The target was an alpha/beta hydrolase-fold protein from Streptomyces.

Target sequence: DGDLAGMKAVLKHPDKFKAAIASGPDFFPDSPLWKGHDKERDENDPKLLAKDLIARKGPDVYIAFQYGTREDPITINGVKNFVAQYGNGPVHTSVKEIPGGKHDAATYVPSMGQGPIQFISEQLSDPIPAF

Starting minibinder sequence: MVIIVLSKNVTRRVLQQLLRLLQLVLRALEGEEPRFRLRPIPPGALEKVIMDLADGDASLRVESNEDGELTITATNVDIEVDEDGNVTIRRRR

Here is the predicted structure of the unmutated complex.
């Protein structure tokens, strides 16, 4: 649930939110289980939300991803597929793969400064001192 | 899982503060008792800032409001604020 909140906020409300960082996000896979649940999927699936933003030529937004190499392949492939299909504007993306990393905060937090934080800071008005 | 969501008005300084806060929260989840002073985030930067961390049965969510106030919601984590505004975070045993 919280896994999608950041992406959903940026993709549904790009006039309000500029950027999100998603570490080990949990994407909804394509599935027959969505049959009959179109409204829920339309409101929550980042792929469909991104497709809609792109189609209506929404404002630029930025999503920085991280994942560990030991995470569930669904997570890893979900990030890669999202970036390949939707990450070339107005949804701008970056990806940091963390060697040996697992699905935990101890993987993501130490990695964040030189990956996701750097990517997003390049889009902001005030400089961040070099680390 | 770590998610951070930033408003259109977020600055590099706010982002640096969030990174430092994440690092301190991780130390607390690993059993330390870090103590830090949380600086107010400028109101224009804070229409929505969400930070959500989980580790086992402990979790911590930090959310901002439009006035620059932070709301911290925690499960199995104790949070204490002293008279000077210093915050200590400790994982509950």
């Amino acid at each position: 649930d919280g896994d999608l909140a950041g992406m959903k906020a940026v993709l549904k409300h790009p006039d309000k939110f500029k950027a999100a960082i998603a570490s080990g996000p949990d994407f909804f896979p394509d599935s027959p289980l969505w049959k009959g649940h179109d409204k829920e999927r339309d409101e929550n699936d980042p792929k469909l939300l991104a497709k809609d933003l792109i189609a209506r030529k929404g404002p630029d937004v930025y999503i920085a991803f991280q994942y560990g190499t030991r995470e569930d392949p669904i997570t890893i492939n979900g990030v890669k597929n999202f970036v390949a299909q939707y990450g070339n504007g107005p949804v701008h993306t970056s990806v940091k793969e963390i060697p040996g990393g697992k699905h935990d905060a101890a993987t993501y937090v130490p990695s964040m400064g030189q990956g996701p934080i750097q990517f997003i800071s390049e889009q902001l008005s005030d400089p961040i001192p070099a680390f | 899982m770590v998610i951070i969501v930033l408003s259109k008005n977020v600055t590099r300084r706010v982002l640096q503060q969030l990174l430092r806060l994440l690092q301190l929260v991780l130390r607390a989840l690993e059993g330390e008792e870090p103590r830090f002073r949380l600086r107010p985030i400028p109101p224009g930067a804070l229409e929505k800032v969400i930070m959500d961390l989980a580790d086992g049965d402990a979790s911590l969510r930090v959310e901002s409001n439009e006035d620059g106030e932070l709301t911290i919601t925690a499960t199995n984590v104790d949070i204490e604020v002293d008279e000077d505004g210093n915050v200590t975070i400790r994982r509950r045993r």

Every structure described here, and every gain, loss or lack of change, was estimated by computation rather than measured.

Trial 1 changed the binder's Val5 to Leu, Leu6 to Val and Val10 to Trp. Predicted affinity decreased, and the starting design remained the running best. In the binder's first strand, Val5 had rested against target Gly6 and Phe17, while Leu6 had made backbone hydrogen bonds to target Lys18 and Ala19 and touched Ile120. The variant could not be placed reliably on the target, so the responsible substitution was unclear.

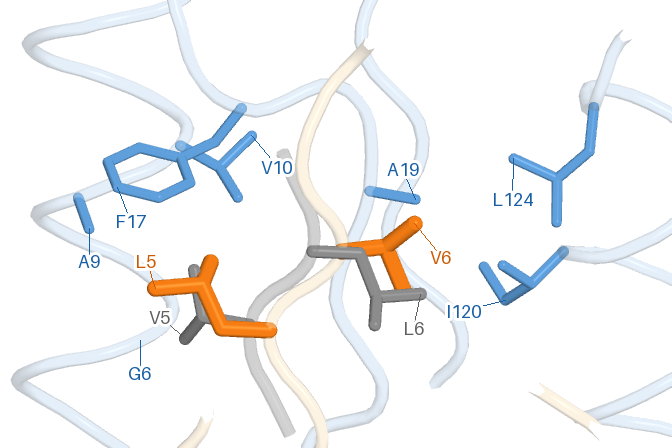
Binder Leu6 to Val and Val5 to Leu near target Gly6, Phe17, Ala19 and Ile120, with old side chains gray, new ones orange and target residues blue. Only one of the repeated predictions is pictured each time, with dashes for its possible hydrogen bonds; the text counts only contacts that most of the models share.

Trial 2 made the binder substitutions Thr11 to Ala and Leu22 to Ile. The modelled interface deteriorated sharply, leaving no dependable binding geometry. Thr11, in a loop, had only grazed the target, whereas Leu22, in the first helix, had met target Met112. Isoleucine branches closer to the backbone and may have fitted there less well, though the loop substitution could also have mattered.

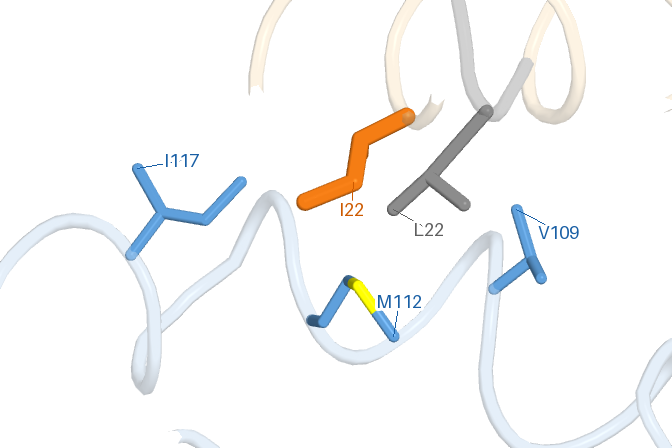
Binder Leu22 to Ile, with target Val109, Met112 and Ile117.

In trial 3, binder Leu26 to Ile, Glu30 to Gln and Leu53 to Ala increased predicted affinity. On the helix, Ile26 kept leucine's contacts with target Val109 and Pro110 but gave up Ala105 and Ala106, and nearby binder Leu22 gained a contact with Val109. Positions 30 and 53 lost their faint contacts. The helix may have settled more comfortably on this nonpolar patch, although the contacts offered no clear explanation. All three substitutions entered the running best.

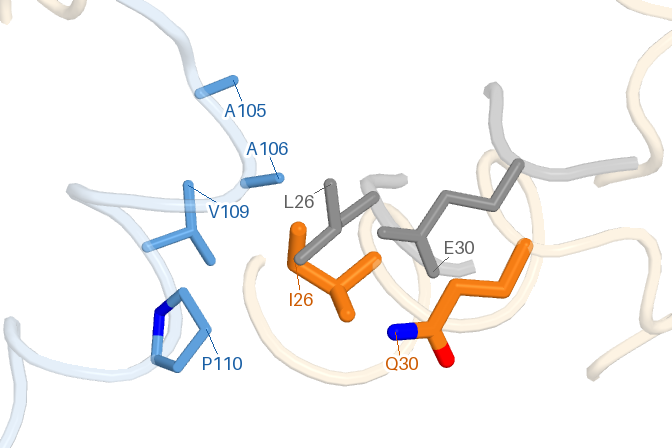
Binder Leu26 to Ile and Glu30 to Gln, with target Ala105, Ala106, Val109 and Pro110.

Trial 4 combined Met1 to Leu, Leu22 to Tyr and Lys48 to Leu in the binder. Predicted affinity decreased greatly, and the variant's placement was uncertain. Met1 had touched target Asp3, Leu22 had lain against target Val109 and Met112, and Lys48 had lacked a steady partner. Tyrosine's ring and hydroxyl were plausibly too bulky and polar for the site that leucine had occupied.

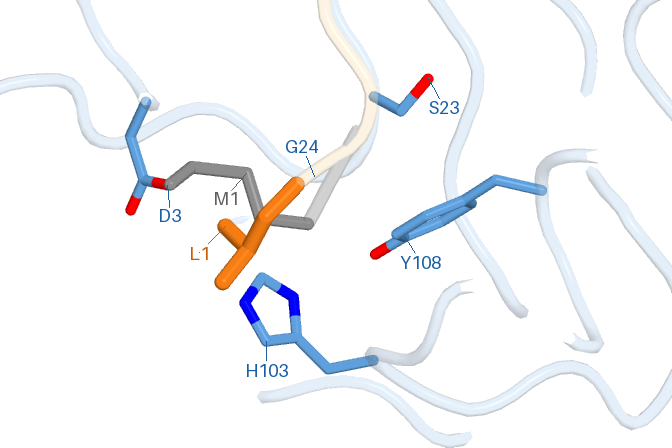
Binder Met1 to Leu, with target Asp3, Ser23, His103 and Tyr108.

With binder Ser7 to Asp and Ala45 to Thr, trial 5 left predicted affinity essentially unchanged. Aspartate, like serine, only skimmed target Lys16, Phe17 and Lys18 from the first strand, forming no salt bridge with either lysine. Loop position 45 stayed out of steady contact, and binder Lys8 picked up a contact with target Phe17. Neither substitution was kept.

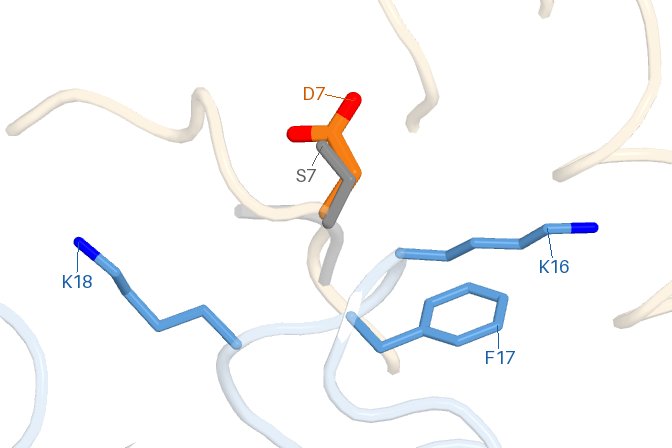
Binder Ser7 to Asp, with target Lys16, Phe17 and Lys18.

Trial 6 placed Arg12 to Ile, Leu15 to Glu and Leu18 to Arg in the binder's first helix. The modelled interface deteriorated severely, and no credible complex emerged. Arg12 had formed a salt bridge with target Asp126, Leu15 had nestled among target Ile117, Ile120, Ser121 and Leu124, and Leu18 had also met Ile117. Removing a charge pair while putting charges against a hydrophobic surface was probably costly, since a buried charge must shed its water.

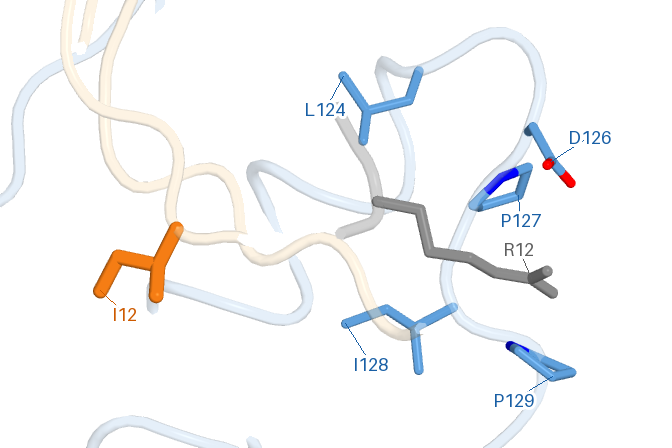
Binder Arg12 to Ile, overlaid on the earlier design's pose, with target Asp126, Ile128 and Pro129.

Trial 7 changed Phe36 to Tyr in the binder's second strand and Glu47 to Phe in its third. Predicted affinity increased greatly, making this the running best. Neither new side chain held a steady contact with the target, and Glu47's contact with target Phe17 disappeared. Elsewhere, binder Ile3, Thr11 and Lys48 gained contacts with target Gly6, Asp126 and Leu4, respectively, while the first strand lost contacts with target Asp3 and Ile120. These shifts did not explain so large a gain, which may have arisen indirectly through the binder's own fold.

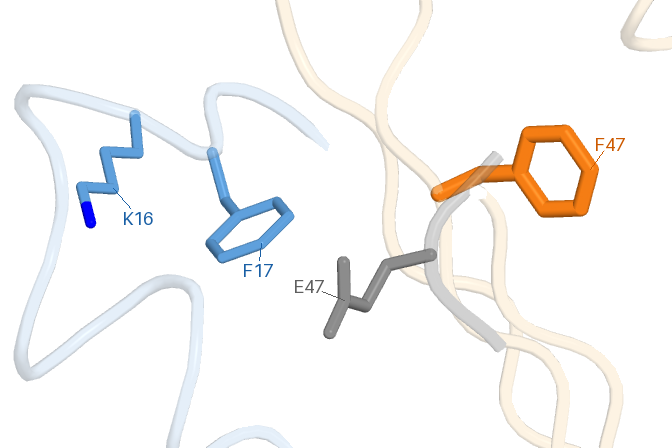
Binder Glu47 to Phe, with target Lys16 and Phe17.

Binder Leu6 to Glu, Ser7 to Met and Leu15 to Ile made up trial 8 and brought a large decrease in predicted affinity. Leu6 had paired through its backbone with target Lys18 and Ala19, and Leu15 had covered target Ile117, Ile120 and Leu124. A charge beside this hydrophobic patch, or a differently branched side chain within it, could have been disruptive, but the new structure was too uncertain to tell.

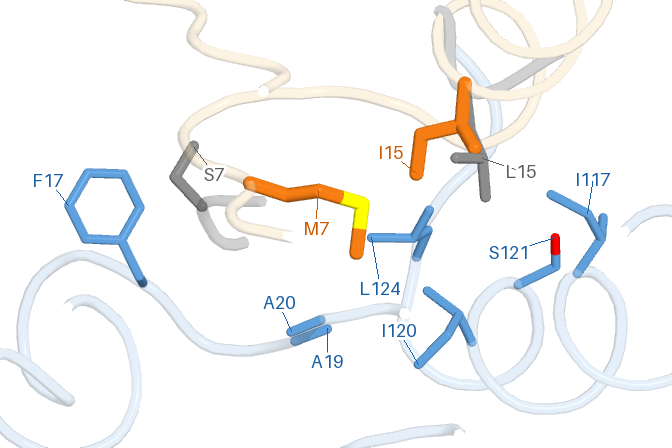
Binder Leu15 to Ile and Ser7 to Met, overlaid on the earlier design's pose, with target Phe17, Ile117, Ile120 and Leu124.

In trial 9, the binder received Val2 to Asn and Leu22 to Tyr, and the modelled interface deteriorated so much that no trustworthy arrangement remained. Val2 had hydrogen-bonded to the backbone of target Ser23 while touching Ala105, Tyr108 and Met112, a setting likely to suit polar asparagine poorly. Leu22 had contacted target Val109. Tyrosine there had now accompanied two large losses, though always alongside other substitutions.

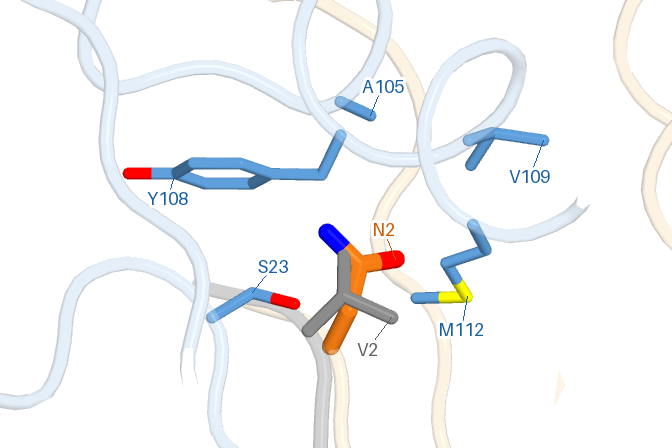
Binder Val2 to Asn, with target Ser23, Ala105, Tyr108 and Met112.

Trial 10 introduced binder Ile4 to Met, Arg12 to Asn and Arg61 to Pro. Predicted affinity decreased. Met4 preserved the backbone hydrogen bond to target Ile21. Asn12 hydrogen-bonded to the backbone of target Ser121 and Asp126, but lacked arginine's salt bridge to Asp126 and its backbone pairing with Ser125. The missing charge was one likely cause. Proline, which cannot donate a backbone hydrogen bond, may also have disturbed the binder's fourth strand, away from the interface.

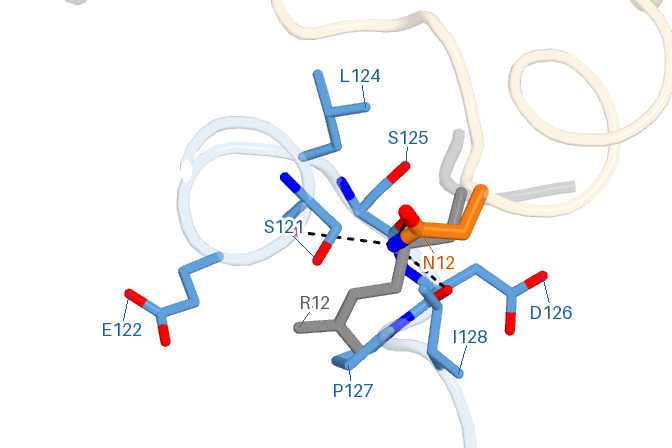
Binder Arg12 to Asn, with target Ser121, Leu124, Ser125 and Asp126.

After binder Ile4 to Leu, Leu15 to Met and Ile26 to Leu in trial 11, predicted affinity stayed about the same. Leu4 retained the backbone bond to target Ile21 and reached Met112. Met15 covered the same hydrophobic residues as leucine, plus target Ser121, and Leu26 held target Ala105 and Val109 but not Ala106. These sites appeared to tolerate nonpolar side chains of similar size, at least in combination. The running best stood.

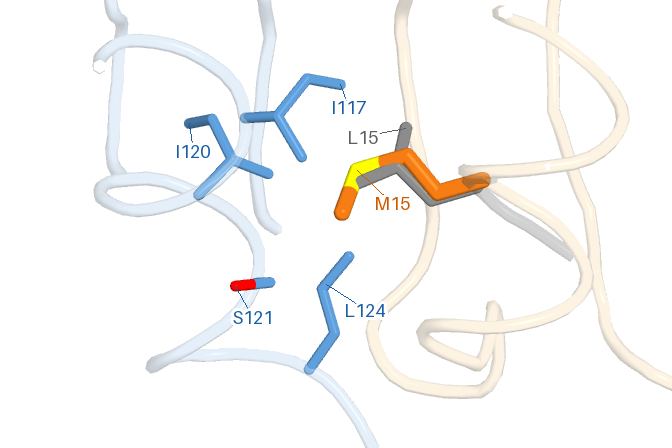
Binder Leu15 to Met, with target Ile117, Ile120, Ser121 and Leu124.

Trial 12 paired Leu6 to Glu with Leu15 to Glu in the binder. Predicted affinity decreased steeply, and the binder found no well-defined position. Leu6 had been part of the strand pairing with target Lys18 and Ala19, and Leu15 had faced target Ile117, Ile120 and Leu124. That hydrophobic patch offered a carboxylate no compensating charge, which probably explained why glutamate at either position kept accompanying large losses.

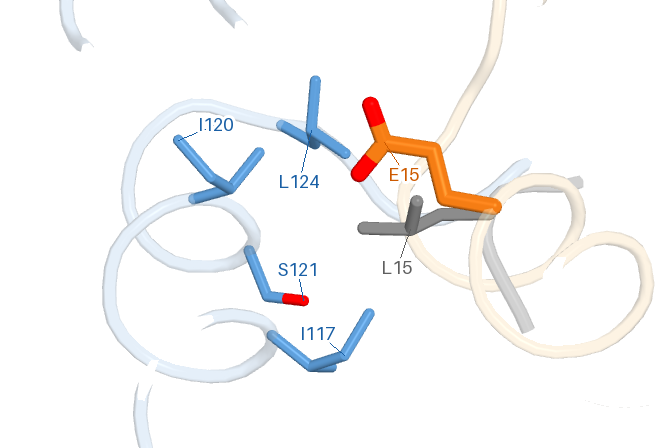
Binder Leu15 to Glu, overlaid on the earlier design's pose, with target Ile117, Ile120 and Leu124.

Trial 13 tested binder Leu6 to Met, Ile50 to Ala and Ala53 to Leu. The modelled interface neither improved nor deteriorated appreciably, and the substitutions were not retained. Met6 kept the backbone bonds to target Lys18 and Ala19 and added contacts with Ala19, Ala20, Ile120 and Leu124. Positions 50 and 53, in the third strand, were marginal before and after. The extra nonpolar contact thus brought no net gain in this combination.

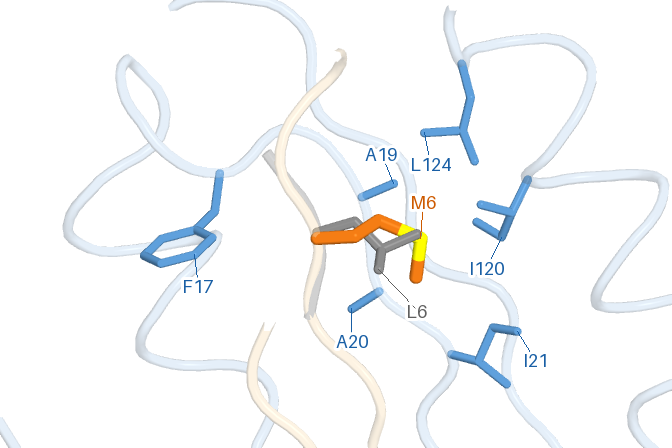
Binder Leu6 to Met, with target Ala19, Ala20, Ile120 and Leu124.

In trial 14, binder Leu46 to Ala, Ile50 to Leu and Ala53 to Leu decreased predicted affinity. Positions 46 and 53 still only brushed target Phe17 and Ala105, respectively, and the light contact at position 50 moved from target Leu4 to Asp3. Binder Lys48 also lost its contact with target Leu4. Such peripheral changes did not clearly account for the result.

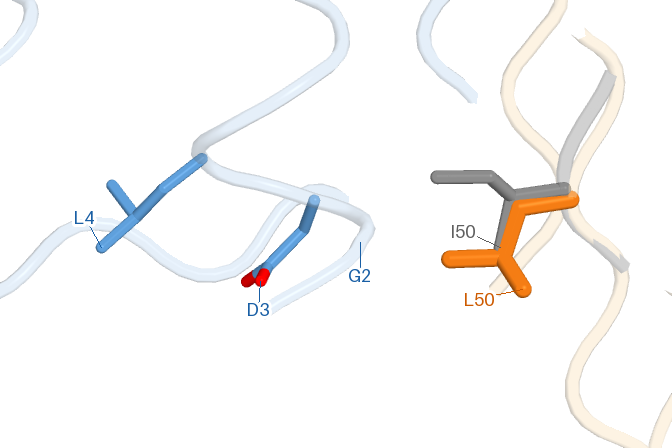
Binder Ile50 to Leu, with target Gly2, Asp3 and Leu4.

Trial 15 changed Thr11 to Asp, Arg12 to Lys and Leu15 to Phe, around the start of the binder's first helix. The modelled interface improved, and the variant became the running best. Phe15 kept the contacts with target Ile117, Ile120 and Leu124 and extended to Ile21. Lys12 gave up arginine's hydrogen bonds to target Ser121 and Leu124 but preserved the Asp126 salt bridge and the backbone bond to Ser125. Asp11 stayed against target Pro127 while leaving Asp126. The larger ring may have filled the hydrophobic patch more completely while the charge pair held, though no substitution could be credited alone.

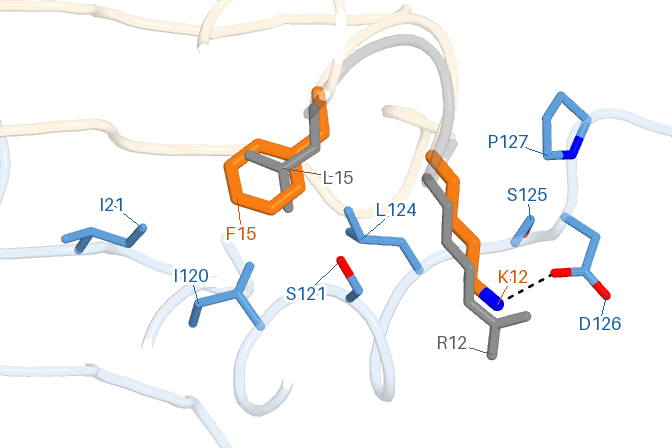
Binder Arg12 to Lys and Leu15 to Phe, with target Ile21, Ile120, Leu124, Ser125 and Asp126.

For trial 16, the binder substitutions were Asp11 to Glu, Lys12 to Ala and Leu19 to Ala. Predicted affinity decreased. Ala12 kept the backbone bond to target Ser125 but could not form the salt bridge with Asp126, and Glu11 brought its negative charge close to that same aspartate. Binder Ala19 still touched target Ile117. Exchanging an attraction for a repulsion offered a reasonable explanation.

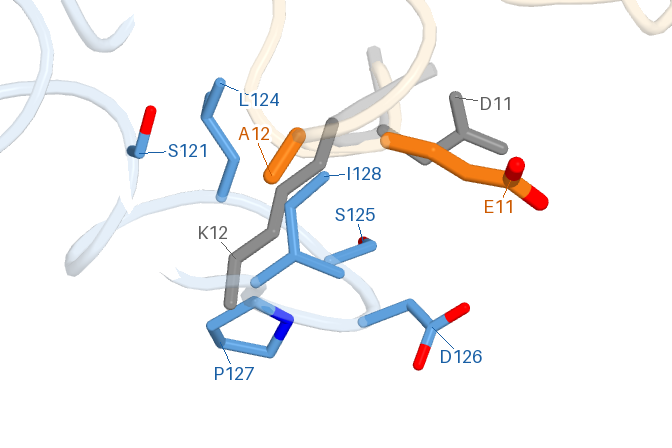
Binder Lys12 to Ala and Asp11 to Glu, with target Ser125, Asp126 and Pro127.

Trial 17 brought Ile4 to Trp and Lys12 to Tyr into the binder, and the modelled interface deteriorated greatly. Tyr12 contacted target Ile117, abandoning lysine's bonds with Ser125 and Asp126. Trp4 kept isoleucine's contacts and also reached Ile117, but farther along the strand binder Lys8 lost its backbone bond to target Lys16. The two bulky rings may have both released the target's loop and strained the strand pairing.

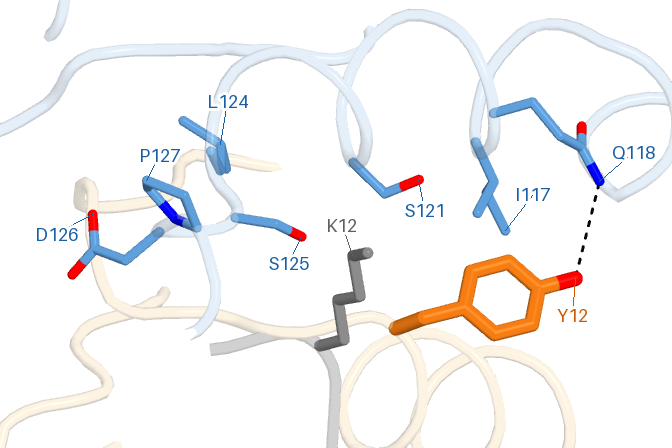
Binder Lys12 to Tyr, with target Ile117, Ser121, Ser125 and Asp126.

Binder Leu6 to Met, Leu46 to Tyr and Ala53 to Asp came together in trial 18, with a large decrease in predicted affinity. Met6 kept its backbone bonds and added contacts with target Ala19 and Ile120. Position 46 shifted from target Lys16 to Phe17, and Asp53 came against target Asp104, where alanine had merely grazed Ala105. Since Met6 had been tolerated in trial 13, suspicion fell on the other two substitutions, with repulsion between the aspartates one possible cause.

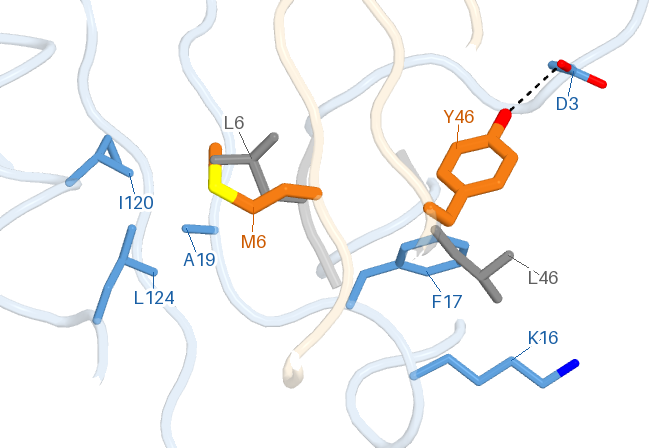
Binder Leu6 to Met and Leu46 to Tyr, with target Lys16, Phe17, Ala19, Ile120 and Leu124.

Trial 19 changed binder Asp11 to Leu, Ile26 to Met and Lys48 to Arg. The modelled interface deteriorated. Met26 met target Ala105, Ala106 and Val109 as isoleucine had, Leu11 touched target Ser125 in place of Pro127, and Arg48 remained peripheral. The binder's first strand lost contacts with target Ala22 and Phe17 and its backbone bond to Lys16, suggesting that the substitutions had together shifted how the binder sat.

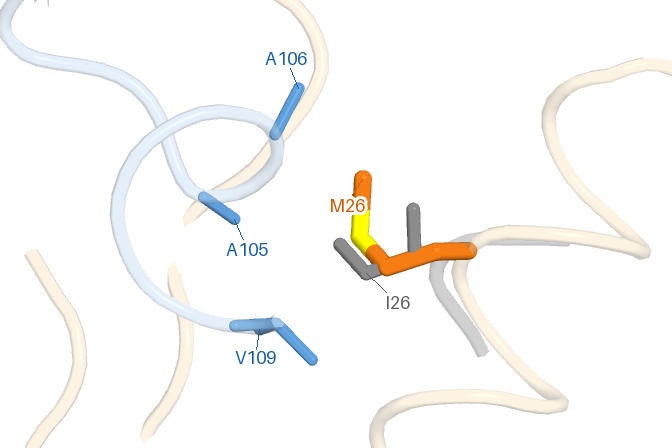
Binder Ile26 to Met, with target Ala105, Ala106 and Val109.

The overall best was the design from trial 15, with predicted affinity greatly increased over the start and a confidently modelled interface. It carried Thr11 to Asp, Arg12 to Lys, Leu15 to Phe, Leu26 to Ile, Glu30 to Gln, Phe36 to Tyr, Glu47 to Phe and Leu53 to Ala.

Final sequence: MVIIVLSKNVDKRVFQQLLRLLQLVIRALQGEEPRYRLRPIPPGALFKVIMDAADGDASLRVESNEDGELTITATNVDIEVDEDGNVTIRRRR

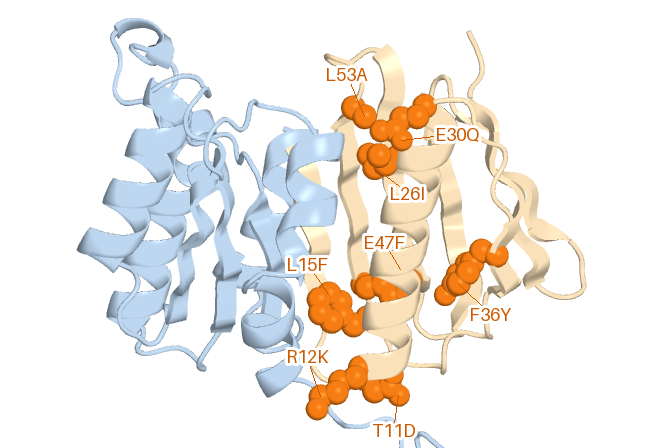
The whole final complex, with the target pale blue, the binder pale orange and side chains that differ from the start as orange spheres.

Because substitutions always came in groups, the preferences at single positions remained inferences. The predictions favored a binder whose first strand and adjoining loop paired with the target's backbone, joining binder positions 2, 4, 6 and 8 to the stretch from target Ser23 back to Lys16. Moderately sized nonpolar side chains suited this strand: valine at 2 and 5, isoleucine or leucine at 4, and leucine or possibly methionine at 6.

Along the binder's helix, the predictions favored lysine or arginine at 12 to pair with target Asp126, and phenylalanine at 15 to cover target Ile21, Ile117, Ile120 and Leu124, with leucine or methionine also workable there. Leucine at 22 and isoleucine or leucine at 26 continued the nonpolar face toward target Val109 and Ala105. Binder Tyr36 and Phe47 were favored as a pair despite making no steady contact with the target.

The predictions argued against glutamate at binder positions 6 and 15, losing the positive charge at 12, and bringing acidic side chains up against target Asp104 or Asp126. They also disfavored designs with asparagine at 2, tryptophan at 4, tyrosine at 22, or side chains branched next to the backbone at 6, 15 or 22.